# A Helical Minibinder on the DUF3813 Domain-Containing Protein from Aneurinibacillus

Target sequence: MRNQLVQDAQQSLNNAFQAVSQLEGTPNEKQVMNSARNAMEHARRAIEQVRSHGEEQTVDEMERQIEQLQARFESAQDDSAKHIN
Starting binder sequence: SEEFAEGFAELSEEIAEKALKLAAEFFSDENKEELKEFLATQINAAAQIKNLKAAREILESQLRIFFLHLLEDEDDEEEKKEKSAAVLKAFQ

Here is the predicted structure of the unmutated complex.
Amino acid sequence: MRNQLVQDAQQSLNNAFQAVSQLEGTPNEKQVMNSARNAMEHARRAIEQVRSHGEEQTVDEMERQIEQLQARFESAQDDSAKHIN
Amino acid sequence: SEEFAEGFAELSEEIAEKALKLAAEFFSDENKEELKEFLATQINAAAQIKNLKAAREILESQLRIFFLHLLEDEDDEEEKKEKSAAVLKAFQ
Repeated sequence: MRNQLVQDAQQSLNNAFQAVSQLEGTPNEKQVMNSARNAMEHARRAIEQVRSHGEEQTVDEMERQIEQLQARFESAQDDSAKHIN
Repeated sequence: SEEFAEGFAELSEEIAEKALKLAAEFFSDENKEELKEFLATQINAAAQIKNLKAAREILESQLRIFFLHLLEDEDDEEEKKEKSAAVLKAFQ
């Protein structure tokens, strides 16, 4: 039986994956950038709720995934900075 | 769109086969039934993404979490370690 907190965090991670993928396709769009940042922040909060109830191995994997998304977010920002003007 | 549908059908079949094989090798029949429901849900959701790279990443990420969460209840630390390694290797 799956834990509701884990289900919430999984959905938040899905949303963050999609938002970062969209940002990689349109890195110059402020609204897309803001959406990706907000989705990642939301996912981090959901992951912390899972951590507060144990689930150490599960949280370690979720953290690895959000760290991957953060790196991709930063890479997309660097590409945007190179194309300013 | 036909190109995505064909690619996604291949992707979803590949992912489901890997997940079911892993479950058959390392997890209980009860876990296998739970996996089938999860796969149906996640594959239907991933079909809406319309991006094969993103769909694969999401499906593999969700399955890593699904299996690792099942292992939180495993009391045998050696078995837990073996099964965890198999999960991470399967969905890389």

The target is a DUF3813 domain-containing protein, and the binder is a helical minibinder of 92 residues. The site lies mainly on helices of the target, with loop residues Met1 to Asn3 and Glu55 at its edge. Its surface is largely polar: Gln10, Asn14, Gln18, Gln57 and Gln65 offer hydrogen-bonding groups, Glu55 and Glu61 carry negative charge, and Arg2, Arg64 and Arg72 carry positive charge. Val6, Phe17 and Met62 supply nonpolar patches.

In the starting design, the binder's helix 3 made most of the contacts. Its Glu57 paired with the target's Arg72, Ile58 lay against Phe17, Gln62 bonded to Gln10 and Asn14, Arg64 paired with Glu61, and Glu72 bonded around Gln57 and Thr58. Helix 2 added Phe38 and Ile49, and helix 4 added Ser84.

All structures and binding outcomes described here were computed from predicted interfaces; none has been measured, and whether any of these designs binds is unknown. Each candidate was compared with the best design so far, called the reference.

1. The first candidate carried two swaps, His69→Tyr on helix 3 and Glu79→Lys on helix 4. His69 had touched the target's Arg2 and Val6 and hydrogen-bonded to Glu55; Glu79 had no steady contact. Predicted affinity increased, and both swaps entered the reference. Tyr69 now lay against the target's Met1, Asn3, Val6 and Glu55, while Lys79 still touched nothing. The larger aromatic ring may cover more of this mixed surface, but the two swaps were not separated, so the credit is shared.

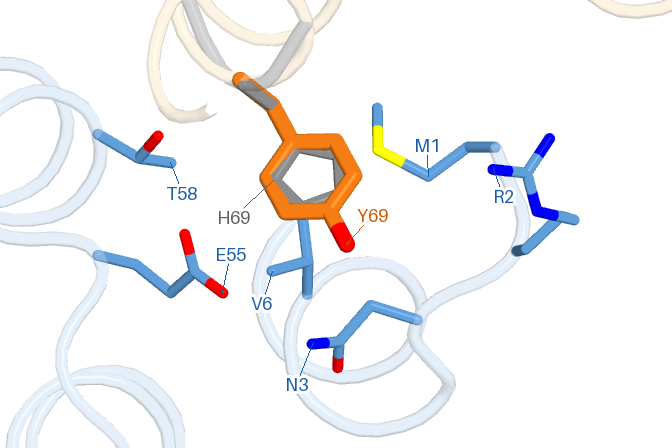
Close-up of His69→Tyr near the target's Met1, Arg2, Asn3, Val6, Glu55 and Thr58, with the old side chain in gray, the new one in orange and target residues in blue. In every panel, a dashed line is a polar contact in that particular model; the description keeps to bonds found in a majority of the models.

2. Next came Ile65→Leu, in the middle of helix 3. Ile65 had rested on the target's Gln10, Met62 and Gln65. The modelled interface deteriorated, and the reference kept Ile65. Leu65 touched Gln10, Glu61 and Met62 but no longer Gln65, and the binder's Gln42 lost its hydrogen bond to Asn14. Both side chains are nonpolar and equal in size, so the difference probably lies in their branching.

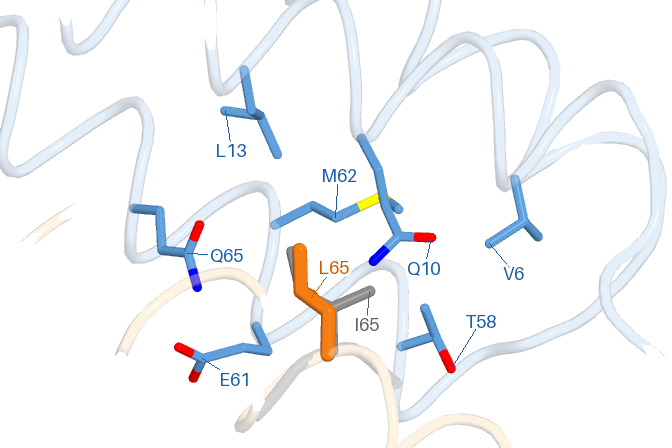
Ile65→Leu, shown with the target's Val6, Gln10, Leu13, Thr58, Glu61, Met62 and Gln65.

3. The same exchange was made on helix 2, as Ile49→Leu. Ile49 had sat against the target's Gln18. Predicted affinity was essentially unchanged, and the swap was not carried forward. Leu49 kept the contact with Gln18, as might be expected when one nonpolar side chain replaces another of equal size.

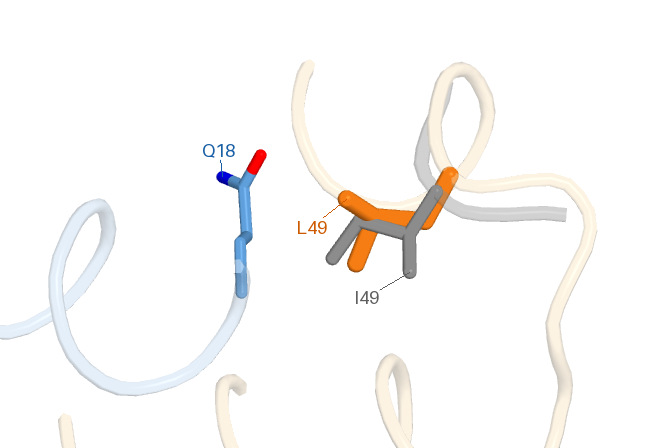
Ile49→Leu beside the target's Gln18.

4. Arg64→His altered a charged position on helix 3. The binder's Arg64 had formed a salt bridge with the target's Glu61, although it also lay near the target's own Arg64, a like charge. The predicted interface came out about level, and the reference retained arginine. His64 still touched Glu61 and hydrogen-bonded to it. That remaining polar link may explain why the loss of the salt bridge cost little.

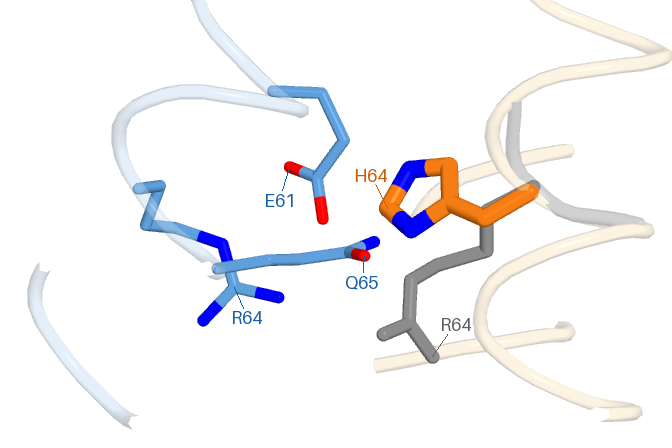
Arg64→His on the binder, with the target's Glu61, Arg64 and Gln65.

5. In Gln62→Leu, a polar residue at the heart of helix 3 became nonpolar. The side chain of Gln62 had hydrogen-bonded to the target's Gln10 and Asn14 and rested on both. Predicted affinity decreased, so Gln62 stayed. Leu62 kept its contact with Gln10 and a hydrogen bond from its own backbone, but lost Asn14 altogether. The likely reason is that leucine's side chain cannot hydrogen-bond to these polar neighbors.

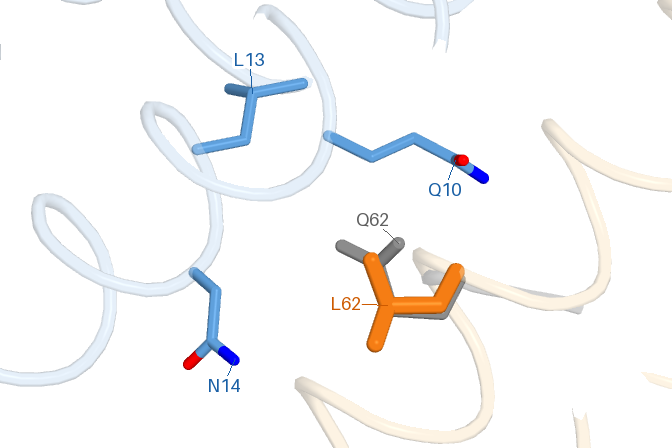
Gln62→Leu, with the target's Gln10, Leu13 and Asn14.

6. Ser84→Tyr placed a large aromatic residue on helix 4, where Ser84 had hydrogen-bonded to the target's Gln57. The modelled interface worsened, and serine was kept. Tyr84 lay against Gln57 without the hydrogen bond, and the binder's Leu68 lost both its packing and its backbone hydrogen bond to that same glutamine. The added bulk may have crowded a spot that several binder residues share.

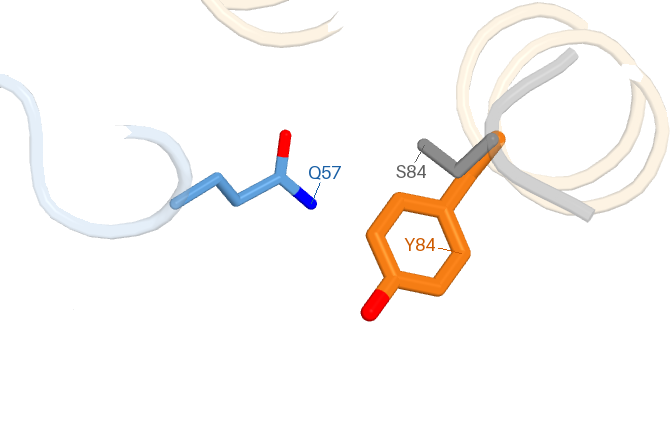
Ser84→Tyr beside the target's Gln57.

7. With Ile58→Gln, a nonpolar residue on helix 3 became polar. Ile58 had packed against the target's Phe17. The modelled interface improved, and Gln58 joined the reference. It touched Asn14 as well as Phe17, and the binder's Glu34 gained contacts with Met1. Glutamine's polar end may suit Asn14 while the rest of its chain stays against the ring.

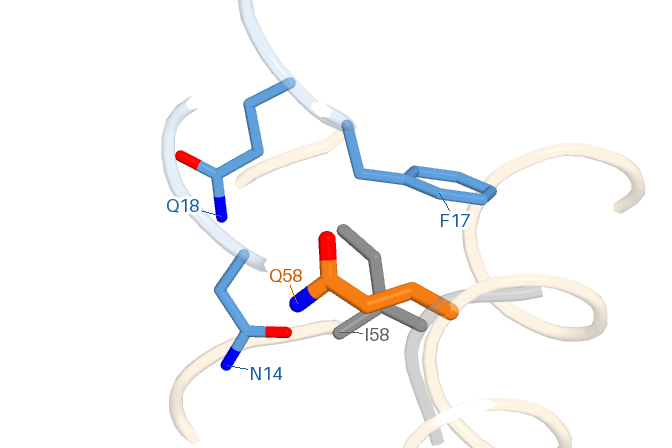
Ile58→Gln, with the target's Asn14, Phe17 and Gln18.

8. Gln62 was then exchanged again, this time as Gln62→Ser. In the reference, its side chain still bonded to the target's Gln10 and Asn14. Predicted affinity fell, and Gln62 was retained. Ser62 kept a hydrogen bond to Asn14 and gained one from its backbone to Gln10, but its side chain no longer reached Gln10. Serine is polar yet much shorter, so length appears to matter here as well as polarity.

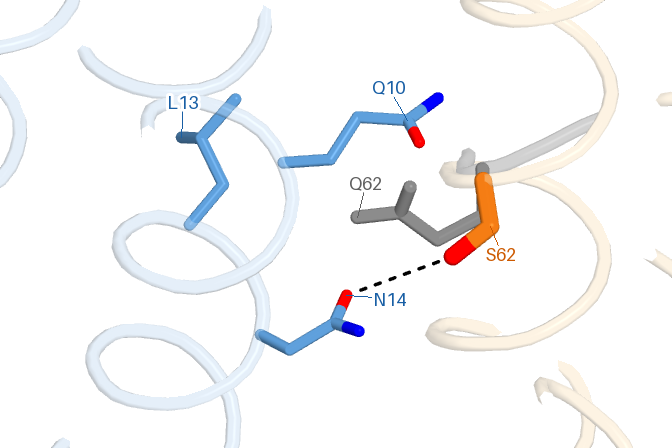
Gln62→Ser, with the target's Gln10, Leu13 and Asn14.

9. Leu71→Arg introduced a long, charged side chain near the end of helix 3, where Leu71 had made only marginal contact with the target's Gln57. The predicted interface became weaker, and leucine remained. Arg71 did hydrogen-bond to Gln57 and pack on it, but Leu68 lost its backbone hydrogen bond there and Glu72 its packing. The new contact may have come at its neighbors' expense.

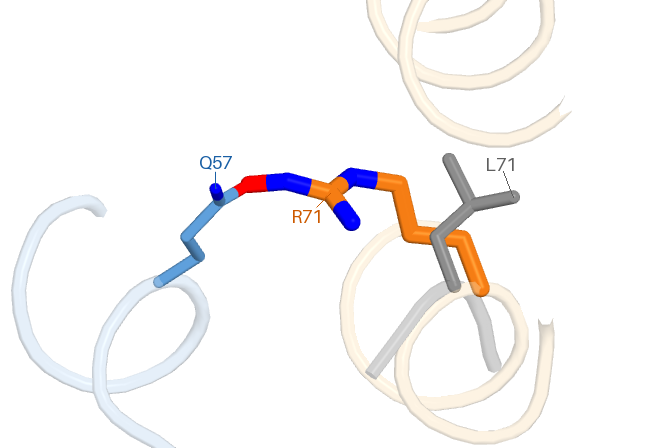
Leu71→Arg beside the target's Gln57.

10. Glu10→Gly fell on helix 1, away from the interface, where Glu10 had no steady contact with the target. Predicted affinity rose, and Gly10 was carried forward. It touched nothing on the target either. Elsewhere, the binder's Ala45 gained a backbone hydrogen bond to Gln18 and Glu34 lost its packing on Met1. These small shifts do not explain the gain.

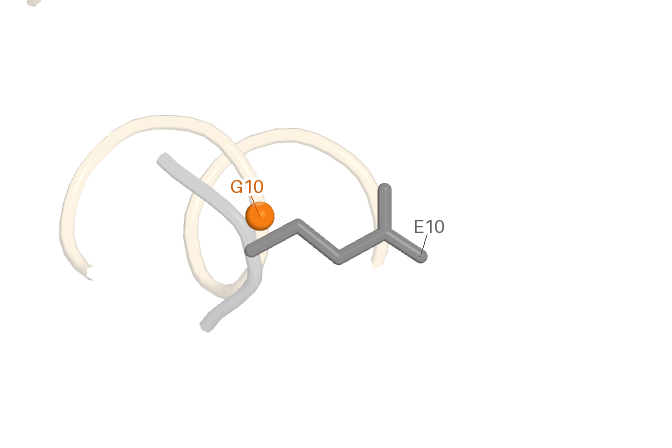
Glu10→Gly on helix 1, with no target residue close enough to be drawn.

11. Two swaps on helix 2 were combined, Phe38→Tyr and Ile49→Leu. In the reference, Phe38 rested on the target's Gln10 and Ile49 on Gln18. Predicted affinity dropped sharply, and neither swap was kept. Tyr38 touched Arg2 and Gln10 and hydrogen-bonded to Gln10, while Leu49 stayed on Gln18. Meanwhile, Gln62 lost its packing on Gln10 and its bond to that residue's backbone. Competition for Gln10 is a possible cause. Leu49 had been neutral alone in an earlier reference, which points toward Tyr38 or the pairing without settling the matter.

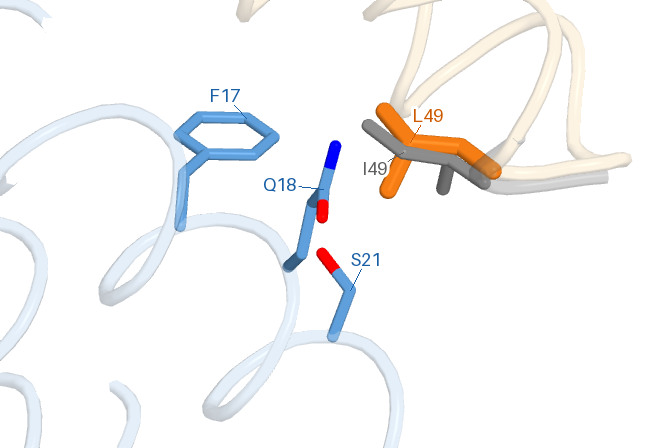
Ile49→Leu from the double swap, with the target's Phe17, Gln18 and Ser21.

12. Tyr69→Asn returned to the position changed first. Tyr69 now lay against the target's Asn3, Val6, Glu55 and Thr58. The modelled interface deteriorated, and tyrosine stayed. Asn69 hydrogen-bonded to Glu55 and Thr58 but no longer touched Asn3. Its smaller side chain probably covers less of the surface, which the extra hydrogen bonds did not offset.

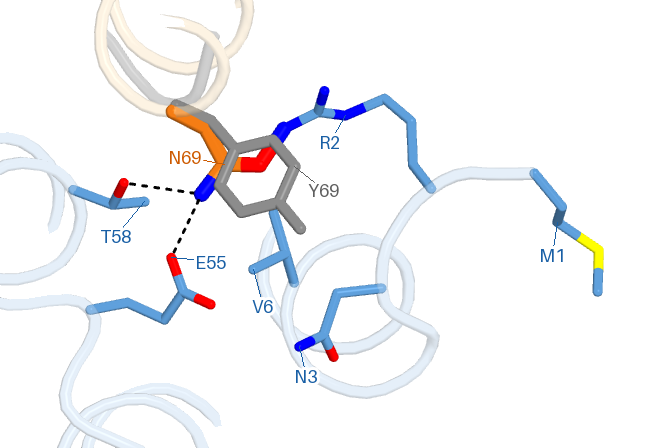
Tyr69→Asn, with the target's Met1, Arg2, Asn3, Val6, Glu55 and Thr58.

13. Glu60→Ile put a nonpolar residue in place of a charged one on helix 3, at a position without steady target contact. The predicted interface improved, and Ile60 entered the reference. It made no contact with the target, and no other contact changed. The interface therefore offers no explanation; an effect within the binder is possible but not shown.

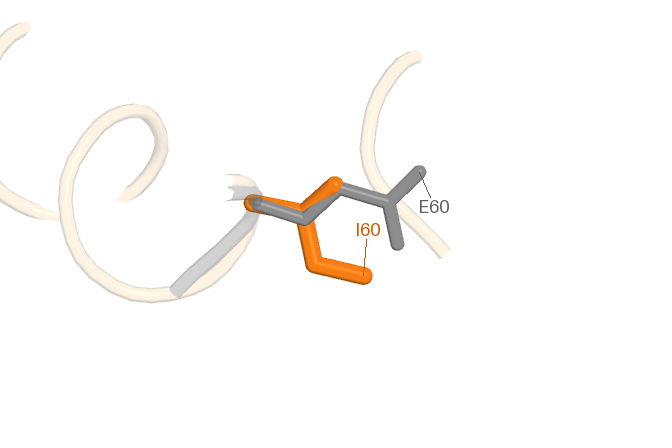
Glu60→Ile on helix 3, with no target residue close enough to be drawn.

14. Arg64→Thr tested the charged position on helix 3 once more, where the binder's Arg64 still paired with the target's Glu61. Predicted affinity decreased greatly, and arginine was kept. Thr64 touched Glu61 but formed neither a salt bridge nor a hydrogen bond with it. Histidine, which had held its ground here, kept a hydrogen bond; losing every polar link to Glu61 is thus a plausible cause.

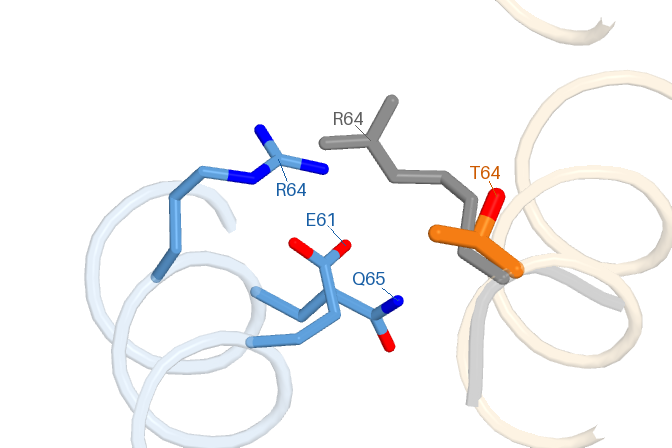
Arg64→Thr on the binder, with the target's Glu61, Arg64 and Gln65.

15. Glu37→Asp shortened an acidic side chain on helix 2 that had come just within reach of the target's Arg2. Predicted affinity stayed about where it was, and Glu37 remained. Asp37 had no steady contact. Since the original contact was so slight, its loss would be expected to matter little.

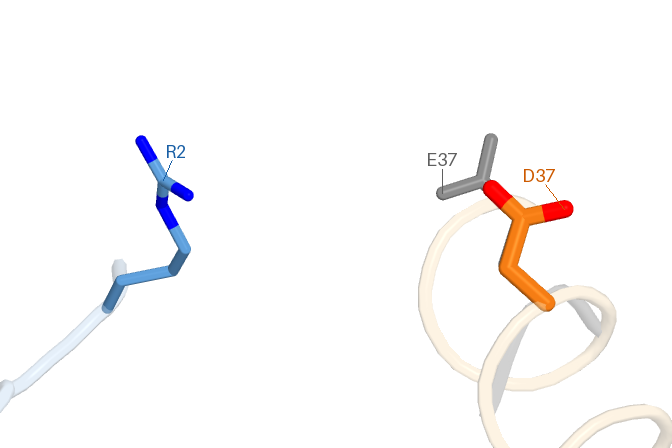
Glu37→Asp near the target's Arg2.

16. Gln58→Met and Glu72→Asp were made together on helix 3. Gln58 had touched the target's Asn14 and Phe17; Glu72 had packed on Glu55 and Gln57 and hydrogen-bonded to Thr58 and to the backbone of Glu56, Gln57 and Thr58. The predicted interface lost ground, and both original residues stayed. Met58 kept its two neighbors, whereas Asp72 lost its packing on Gln57 and its bond to Glu56. The shorter acid may reach less far, but the pair was not separated, so neither swap can be singled out.

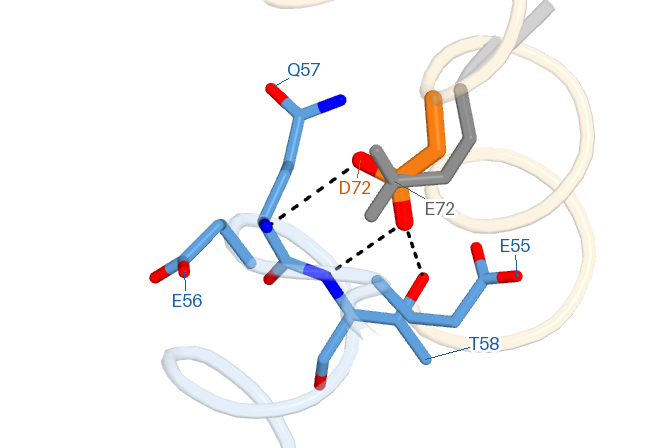
Glu72→Asp from the double swap, with the target's Glu55, Glu56, Gln57 and Thr58.

17. Position 58 was changed again with Gln58→His, the glutamine still lying against the target's Asn14 and Phe17. Predicted affinity fell steeply, and Gln58 was kept. His58 hydrogen-bonded to Asn14 but left Phe17. On helix 2, Gln42, Ala45 and Ile49 also lost their contacts with Asn14 and Gln18. One polar bond apparently did not make up for this wider loss.

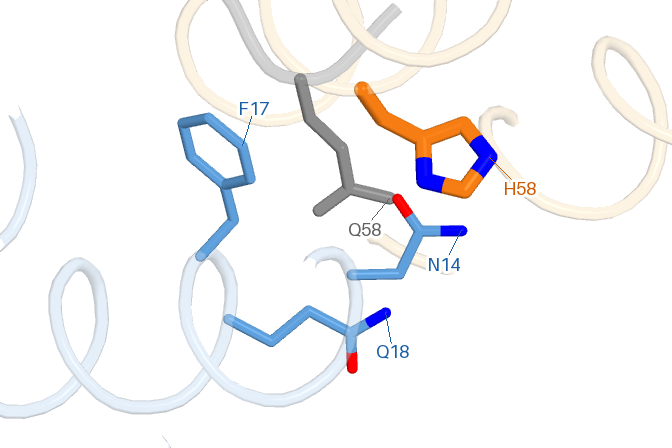
Gln58→His, with the target's Asn14, Phe17 and Gln18.

18. Glu57→Phe replaced an acid on helix 3 that had formed a salt bridge with the target's Arg72. The modelled interface neither gained nor lost appreciably, and Glu57 stayed in the reference. Phe57 gave up the salt bridge and packed on Phe17 and Gln68 instead. Nonpolar and aromatic contact may roughly have balanced the lost charge pairing.

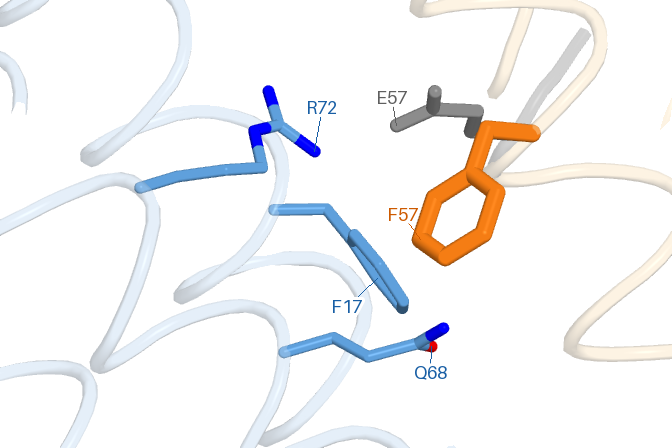
Glu57→Phe, with the target's Phe17, Gln68 and Arg72.

19. Tyr69→Gln exchanged the aromatic ring, then resting on the target's Asn3, Val6 and Glu55, for a flexible polar chain. Predicted affinity held about steady, and tyrosine was retained. Gln69 touched Val6 and formed a backbone hydrogen bond to Thr58. Contacts gained by Glu34 and Gln62 may have compensated, though the contacts do not settle why glutamine fared better than asparagine.

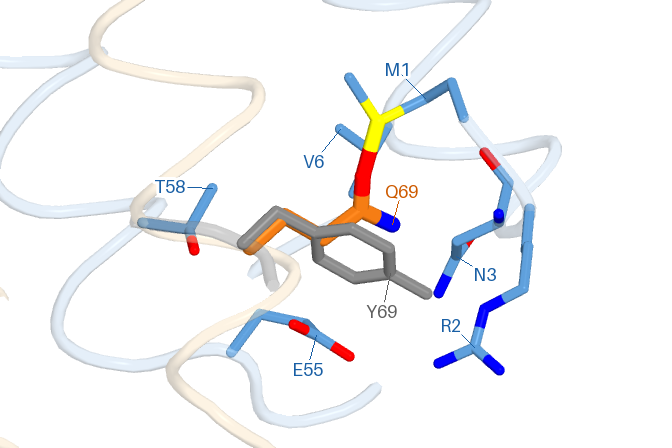
Tyr69→Gln, with the target's Met1, Arg2, Asn3, Val6, Glu55 and Thr58.

The best design overall was therefore the reference set by Glu60→Ile. It differs from the start by His69→Tyr, Glu79→Lys, Ile58→Gln, Glu10→Gly and Glu60→Ile, and its predicted affinity is far higher than that of the starting design.

Final binder sequence: SEEFAEGFAGLSEEIAEKALKLAAEFFSDENKEELKEFLATQINAAAQIKNLKAAREQLISQLRIFFLYLLEDEDDEEKKKEKSAAVLKAFQ

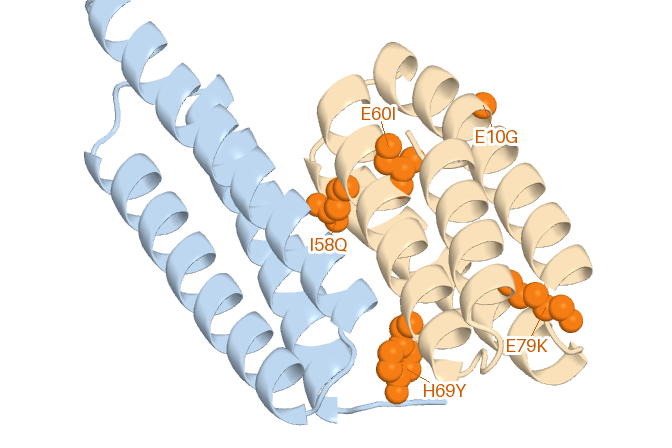
The whole final complex, with the target in pale blue, the binder in pale orange and the side chains that differ from the start as orange spheres.

What this target wants from a binder, as far as the predictions show, is a helix with polar side chains of the right length, set among a few nonpolar contacts. Position 62 favors glutamine, which reaches both Gln10 and Asn14; leucine lacks the polarity and serine the length. Position 58 also favors glutamine, beside Asn14 and Phe17. Isoleucine and histidine ranked lower there, while methionine was tried only alongside another swap.

Position 64 needs a polar link to the target's Glu61: arginine or histidine serves, and threonine does not. Position 69 accepts tyrosine or glutamine, but asparagine appears too small. At position 65, isoleucine is preferred to leucine, whereas position 49 tolerated either when changed alone. Position 57 can pair with Arg72 through glutamate or pack through phenylalanine. Glutamate at position 72 makes many contacts and is sensibly kept, though its shortening was never tested alone.

The predictions advise against crowding Gln57 with large side chains from positions 71 or 84, and suggest caution with tyrosine at position 38. They also favor Gly10 and Ile60, away from the interface, for reasons the contacts do not reveal. A new contact is worth having only if its neighbors keep theirs.